Designing a nanobody against an Acinetobacter KTSC domain-containing protein

The target is a KTSC domain-containing protein from Acinetobacter.

Target sequence: MPLLTDTTISESMLVESLENDAITHIRIIPIEGKFSVYISLNWKDGESLLVTSKKQPRFWSSLDRLFRFITDKSTNSHKLQISITAKG

Starting nanobody sequence: EVQLVESGGGLVQPGGSLTLSCAASGFTISDDGSAWYRQAPGKKRELVAYITSFGITIYMDSVKGRFTISRDNAKNSVYLQMNSLRAEDTAVYYCAKEYLSDSLPEDDALYYWGQGTLVTVSS

Computed backbone of the complex, before any changes:
Amino acid sequence: MPLLTDTTISESMLVESLENDAITHIRIIPIEGKFSVYISLNWKDGESLLVTSKKQPRFWSSLDRLFRFITDKSTNSHKLQISITAKG
Amino acid sequence: EVQLVESGGGLVQPGGSLTLSCAASGFTISDDGSAWYRQAPGKKRELVAYITSFGITIYMDSVKGRFTISRDNAKNSVYLQMNSLRAEDTAVYYCAKEYLSDSLPEDDALYYWGQGTLVTVSS
């Protein structure tokens, strides 16, 4: 059964997940000069797309700011697996 | 004036190695992230490697394990060590430097770009 209601993640839930060490993988996708973010959580299957309050993809233009956000909120940032993959 | 000057490109045989350098002037290289991009003829410019202002590195899968980005803050420079070069690595390589405001949502990231240095991998 697909998890359509759980295929996205809000920024507040991402922060909570980072603070509670609940993320197994972060996958970053370059899209037209910006980056979208997919999150794998240790308590559910599949990836969740980081979205805005309007349920649109949350884009980052700066990897430096994205990584700072992740490390500032994470309790164990060295355990996070982070990858960049081409969309194809 | 802000400038990024790439050097180190050239002709190299498959399997060979090359080190690209990017010297920055007019700003401090470690203030924000730095990247290497490349553009082959007829293709879109693509990210190759990135280093954050605080030392985290990340690579596109096609170069992971063969390329290494590094930064030397004393020389205000960023480097790309390229090993095990293949014909598909032939491209103009650009140094890029992020320049950002402090606002986070809807980032309007600006990038400073060098003029590029050509790497040709051919027998």
């Amino acid at each position: 059964m697909p998890l359509l209601t759980d295929t996205t993640i809000s920024e507040s839930m991402l922060v909570e997940s980072l603070e509670n060490d609940a993320i197994t993988h972060i996958r970053i996708i370059p899209i037209e000069g910006k980056f979208s973010v997919y999150i794998s959580l240790n308590w559910k299957d599949g990836e969740s797309l980081l979205v805005t309050s309007k349920k649109q993809p949350r884009f980052w233009s700066s990897l430096d700011r994205l990584f700072r956000f992740i490390t500032d909120k994470s309790t164990n940032s060295h355990k996070l697996q982070i990858s960049i993959t081409a969309k194809g | 004036e802000v400038q990024l000057v790439e050097s180190g490109g050239g002709l190299v045989q498959p399997g060979g190695s090359l080190t690209l350098s990017c010297a920055a002037s007019g700003f401090t290289i470690s203030d924000d992230g730095s990247a290497w991009y490349r553009q082959a003829p007829g293709k879109k410019r693509e990210l190759v490697a990135y280093i954050t202002s605080f030392g985290i590195t990340i690579y596109m899968d096609s170069v992971k394990g063969r390329f290494t980005i590094s930064r030397d803050n004393a020389k205000n420079s960023v480097y790309l060590q390229m090993n095990s070069l293949r014909a598909e690595d032939t491209a103009v390589y650009y140094c890029a430097k992020e320049y950002l405001s402090d606002s986070l949502p809807e980032d309007d990231a600006l990038y400073y770009w060098g003029q590029g240095t050509l790497v040709t991998v051919s027998s």

All structures and binding outcomes here are computed predictions, and none has been measured.

Round 1 makes the binder mutations I58→L in CDR2 and S101→D in CDR3, and the variant scores level with the start. L58 still rests on target F67 and I84 but gives up I82 and S83, while D101 loses the backbone hydrogen bond to target R65. A new backbone bond between binder D107 and target S61 may compensate. The starting design remains the parent sequence, the best so far, on which each new variant is built.

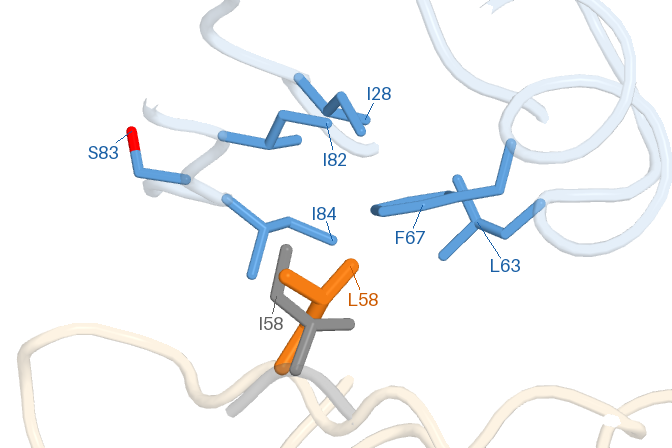
Binder I58→L, with the old side chain gray, the new one orange, and target residues including F67, I82 and I84 blue. These views use one predicted model apiece and draw its polar contacts as dashes; some don't hold up in repeat predictions, and the text doesn't count them.

Round 2 tries D32→Y and Y50→R, a pair strongly disfavored by the calculation. In the parent sequence, D32 lies near the like-charged target D64, and Y50 sits against target L63 and D64, bonding to the D64 backbone. The variant cannot be placed reliably, so lost aromatic packing is only a possible explanation.

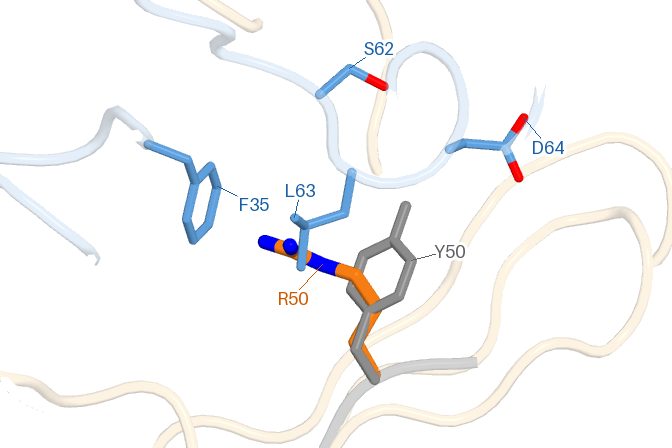
Binder Y50→R, overlaid on the parent's pose near target F35, L63 and D64.

With S53→H and L100→I, round 3 scores far below the parent sequence. Binder S53 hydrogen-bonds to target D64 and R68, whereas histidine keeps D64 and loses R68. I100 meets target R65 just as leucine does. CDR3 gains backbone bonds to target R65 and S61, but these apparently cannot replace a small hydroxyl bridging oppositely charged residues on the target helix.

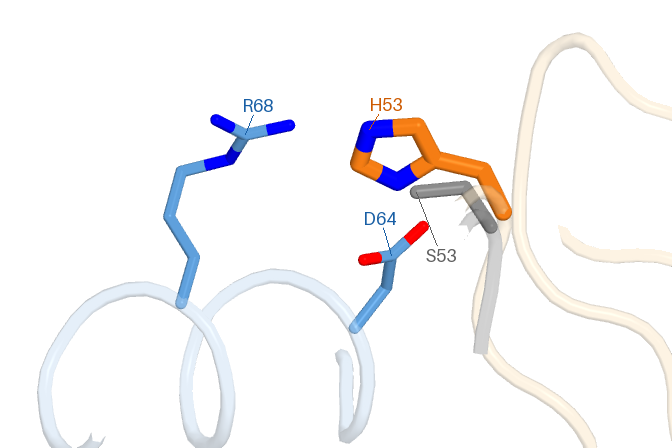
Binder S53→H beside target D64 and R68.

Round 4 pairs L100→I with D102→E, and the modelled interface is about as good as before. I100 keeps the contact with target R65, and position 102 loses only a glancing touch there. Tolerance of I100 here points to histidine as the likely problem in round 3. The parent sequence stays.

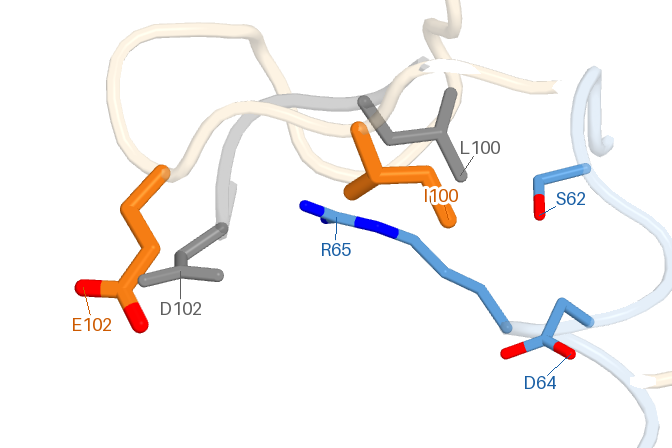
Binder L100→I and D102→E near target S62, D64 and R65.

In round 5, G33→K, I58→W and D102→Y make the nanobody much less likely to bind, by the model. Binder G33 and D102 originally just graze target D64 and R65, respectively, while I58 fits between target F67 and the strand from I82 to I84. Tryptophan may be too bulky there, but with no dependable pose the mutations cannot be judged separately.

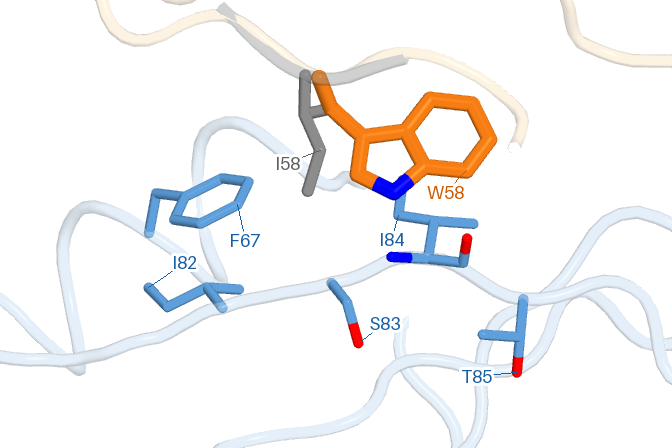
Binder I58→W, overlaid on the parent's pose by target F67 and I82 to T85.

Round 6 introduces G33→R and F54→R, and the modelled interface deteriorates sharply, leaving no trustworthy arrangement of the chains. In the parent sequence, F54 lies on target F67 and R68. Arginine would remove that ring and put positive charge near R68. Binder position 33 may also lack room for a long side chain, which would fit round 5.

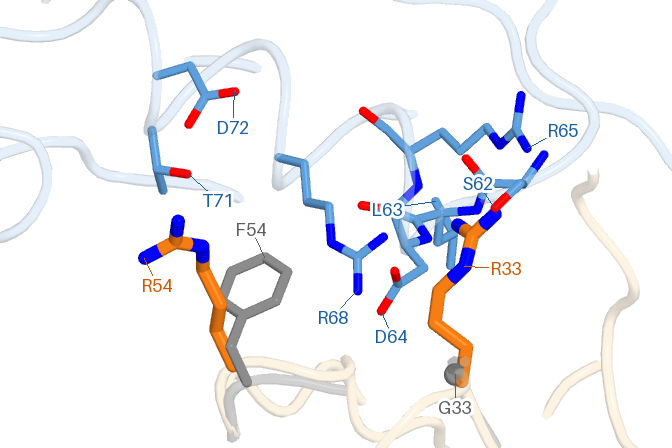
Binder F54→R and G33→R, overlaid on the parent's pose near target D64, R65 and R68.

Round 7 combines F54→L with S101→D and scores below the parent sequence. Leucine loses the packing on target F67 and only brushes D64 and R68, while D101 again fails to bond to target R65. Since S101→D is tolerated in round 1, the missing ring is the likelier cause: this patch seems to need a broad face as well as hydrophobicity.

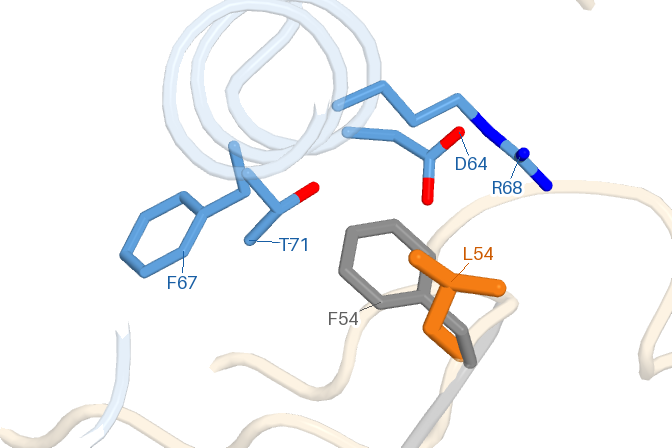
Binder F54→L near target D64, F67, R68 and T71.

E98→F and D107→Y, in round 8, are heavily disfavored by the calculation. Binder E98 hydrogen-bonds to target S62 and the L63 backbone at the start of the helix, where exposed amide groups generally suit a carboxylate. Phenylalanine cannot do this and leans on target S61, while Y107 reaches target W60 and F69. The nanobody shifts, gaining a salt bridge from its D32 to target R65 but losing the hold of its S53 and F54 on target R68.

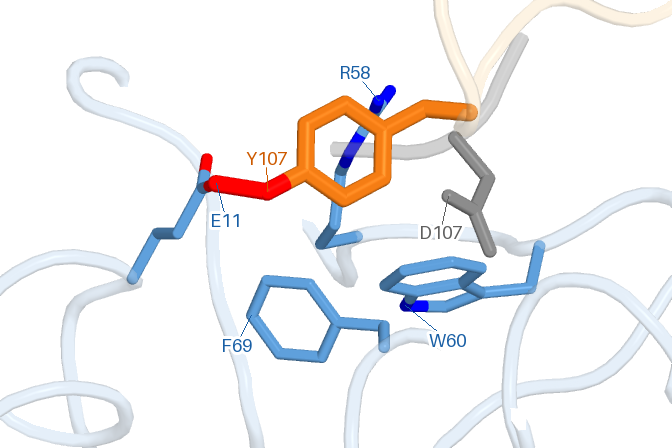
Binder D107→Y near target R58, W60 and F69, with the parent overlaid on the new pose.

Round 9 makes Y50→F and I58→V, and the modelled interface improves. F50 stays against target L63 and D64 without the hydroxyl's hydrogen bond, suggesting that the ring is what matters. V58 retains the target partners of isoleucine, and binder framework residue L47 now meets target I84. Neither mutation can be credited alone, and both enter the parent sequence.

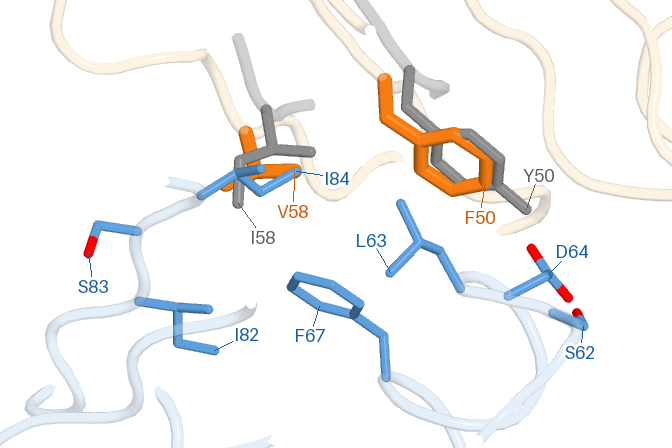
Binder I58→V and Y50→F with target L63, D64, F67 and I82 to I84.

Round 10 brings V58→I, E106→Y and D107→S, which together score above the new parent sequence. Restoring isoleucine leaves its partners unchanged. Where E106 only skims target R65, Y106 lies against target W60 and R65 and bonds to R65 through its backbone. S107 gives up a salt bridge to target R58 but nestles against W60 and pairs its backbone with those of target S61 and S62. Binder K44 also gains a salt bridge to target E32. The closer fit of CDR3 plausibly explains the gain, and all three mutations are carried forward.

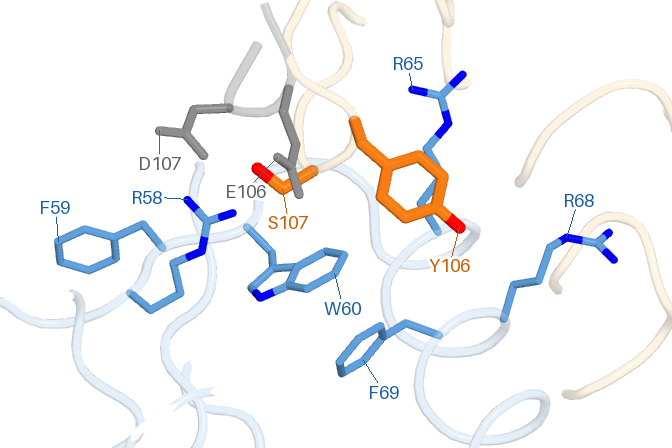
Binder D107→S and E106→Y near target R58, W60 and R65, with the parent overlaid on the new pose.

After P105→W and A109→Y in round 11, the design is less likely to bind, by the model. Binder position 105 has no lasting contact in either form. Y109 keeps its backbone bond to target S61 and spreads over S61, S62 and R65, but binder K44 and L47 lose target E32 and F35, respectively. Extra local contact may thus come at a cost elsewhere.

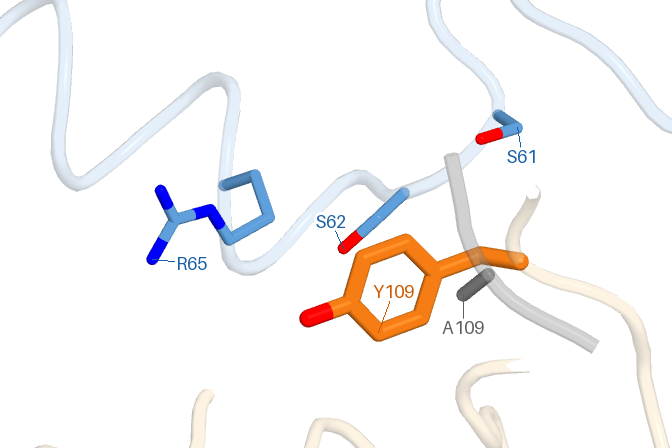
Binder A109→Y beside target S61, S62 and R65.

Round 12 tests L100→K, D108→T and Y111→D, and the calculation strongly disfavors them. K100 trades packing on target R65 for a backbone bond to it and contact with S61, while position 108 remains peripheral. D111 loses the tyrosine's bond to the target S61 backbone. The pose moves, and binder M60 leaves target I84 and A86. Both the missing tyrosine and positive charge near R65 could contribute.

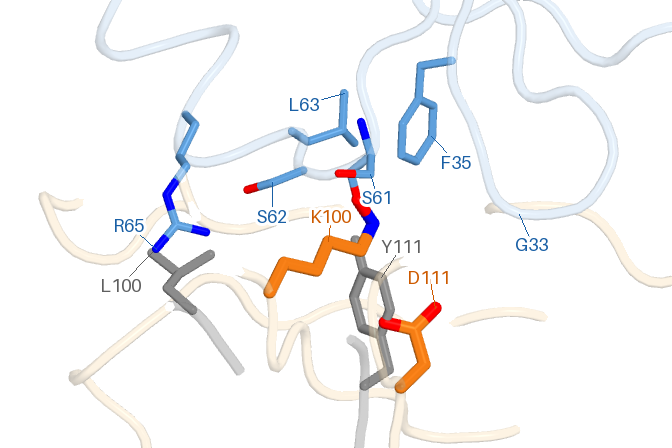
Binder L100→K and Y111→D near target F35, S61, S62 and R65.

In round 13, F50→M and S107→I score far below the parent sequence. The model finds no convincing placement, so only the old contacts offer clues. Flexible methionine may cover target L63 and D64 less well than a ring, and branched isoleucine may crowd target W60 where serine allows the backbones to pair.

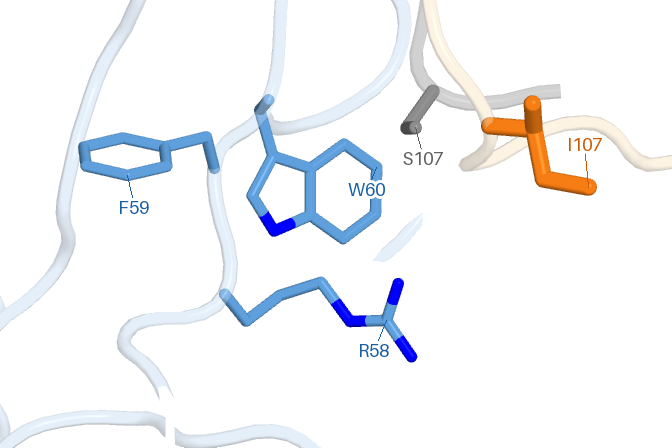
Binder S107→I by target R58, F59 and W60.

Round 14 makes D32→K, E98→V and S107→D, and the modelled interface deteriorates severely. Again the pose is uncertain. Binder D32 has little contact to lose, but valine cannot reproduce the bonds from E98 to target S62 and the L63 and D64 backbone. Aspartate also undoes one mutation of round 10, so the causes cannot be separated.

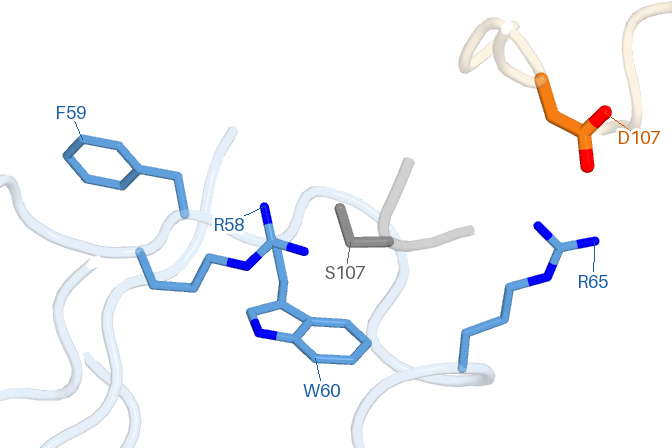
Binder S107→D, overlaid on the parent's pose near target R58, W60 and R65.

Y106→G and S107→D, the mutations of round 15, are disfavored by the calculation. Glycine loses the tyrosine's contacts with target W60 and R65. D107 merely brushes target S61 and R65, without serine's backbone pairing. Binder D108 gains a salt bridge to target K34, apparently too little in exchange. This supports the idea that Y106 and S107 together seat CDR3.

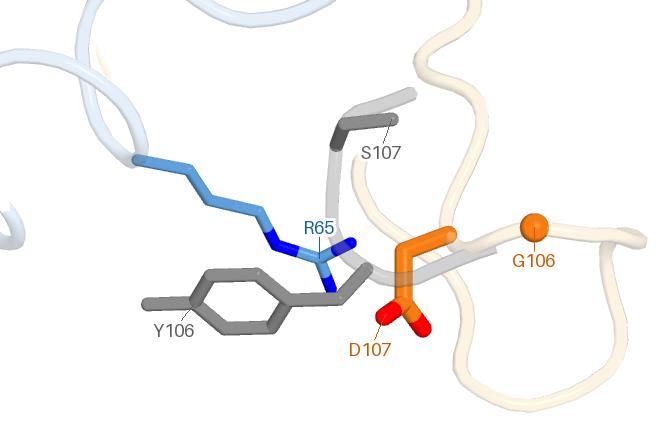
Binder S107→D and Y106→G near target R65, with the parent overlaid on the new pose.

Round 16 tries S53→D and S107→G, leaving the nanobody far less likely to bind, by the model. D53 forms a salt bridge with target R68 but also sets a negative charge beside target D64. G107 preserves the backbone pairing but loses target W60, and binder Y106 loses its bond to target R65. Charge repulsion, a looser loop, or both may outweigh the new salt bridge.

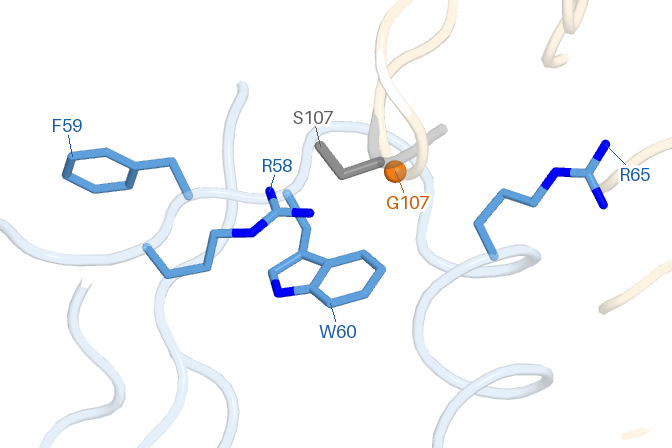
Binder S107→G near target R58, W60 and R65.

Round 17 introduces Y99→G and L100→Y, and the pair is favored by the calculation. Y100 keeps leucine's packing on target R65 and adds a hydrogen bond to target S62. Binder position 99 has no stable target contact before or after, so glycine may act through loop shape, if at all. Binder E98 no longer presses against the like-charged target D64, which may also help, although binder L47 loses target F35. Both mutations are kept.

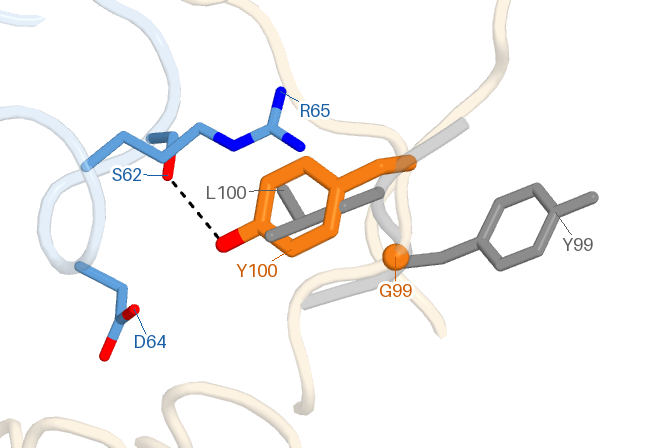
Binder L100→Y and Y99→G near target S62, D64 and R65.

The round 17 design is the best overall. It carries Y50→F, Y99→G, L100→Y, E106→Y and D107→S, scores far above the start, and has a confidently predicted interface.

Final nanobody sequence: EVQLVESGGGLVQPGGSLTLSCAASGFTISDDGSAWYRQAPGKKRELVAFITSFGITIYMDSVKGRFTISRDNAKNSVYLQMNSLRAEDTAVYYCAKEGYSDSLPYSDALYYWGQGTLVTVSS

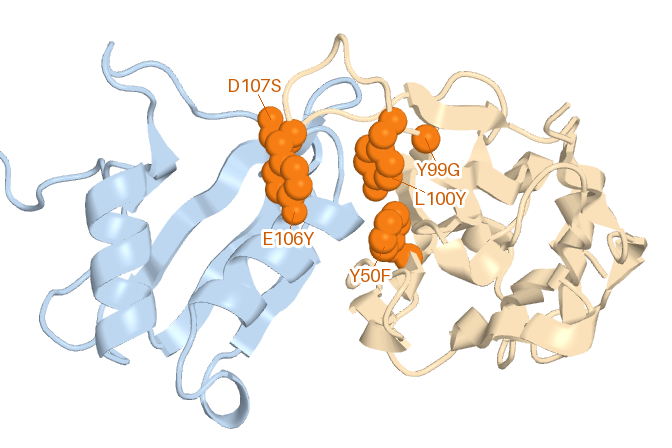
The final complex, with the target pale blue, the binder pale orange, and side chains that differ from the start as orange spheres.

The predictions favor a binder that covers the target helix and neighboring strand with a largely hydrophobic surface. That means aromatic rings at binder 50 and 54, against target L63, D64, F67 and R68, and a medium-sized aliphatic residue at binder 58, between target F67 and I84. Binder T52, I56, L47 and M60 extend this surface. Among the polar contacts, the model prefers a small, neutral serine at binder 53 to bridge target D64 and R68, and glutamate at binder 98 to meet the start of the helix.

In the rest of CDR3, the predictions favor tyrosines at 100 and 106 against target R65, and serine at 107 lying on target W60 with its backbone paired to S61 and S62. Binder A109 and Y111 also hold target S61. Variants fare worse when they remove the interface rings, enlarge binder 33, 53 or 109, put tryptophan at 58, make 98 hydrophobic, or replace S107, and a new salt bridge does not reliably compensate. Because the mutations all come in groups, these preferences for single positions remain inferences.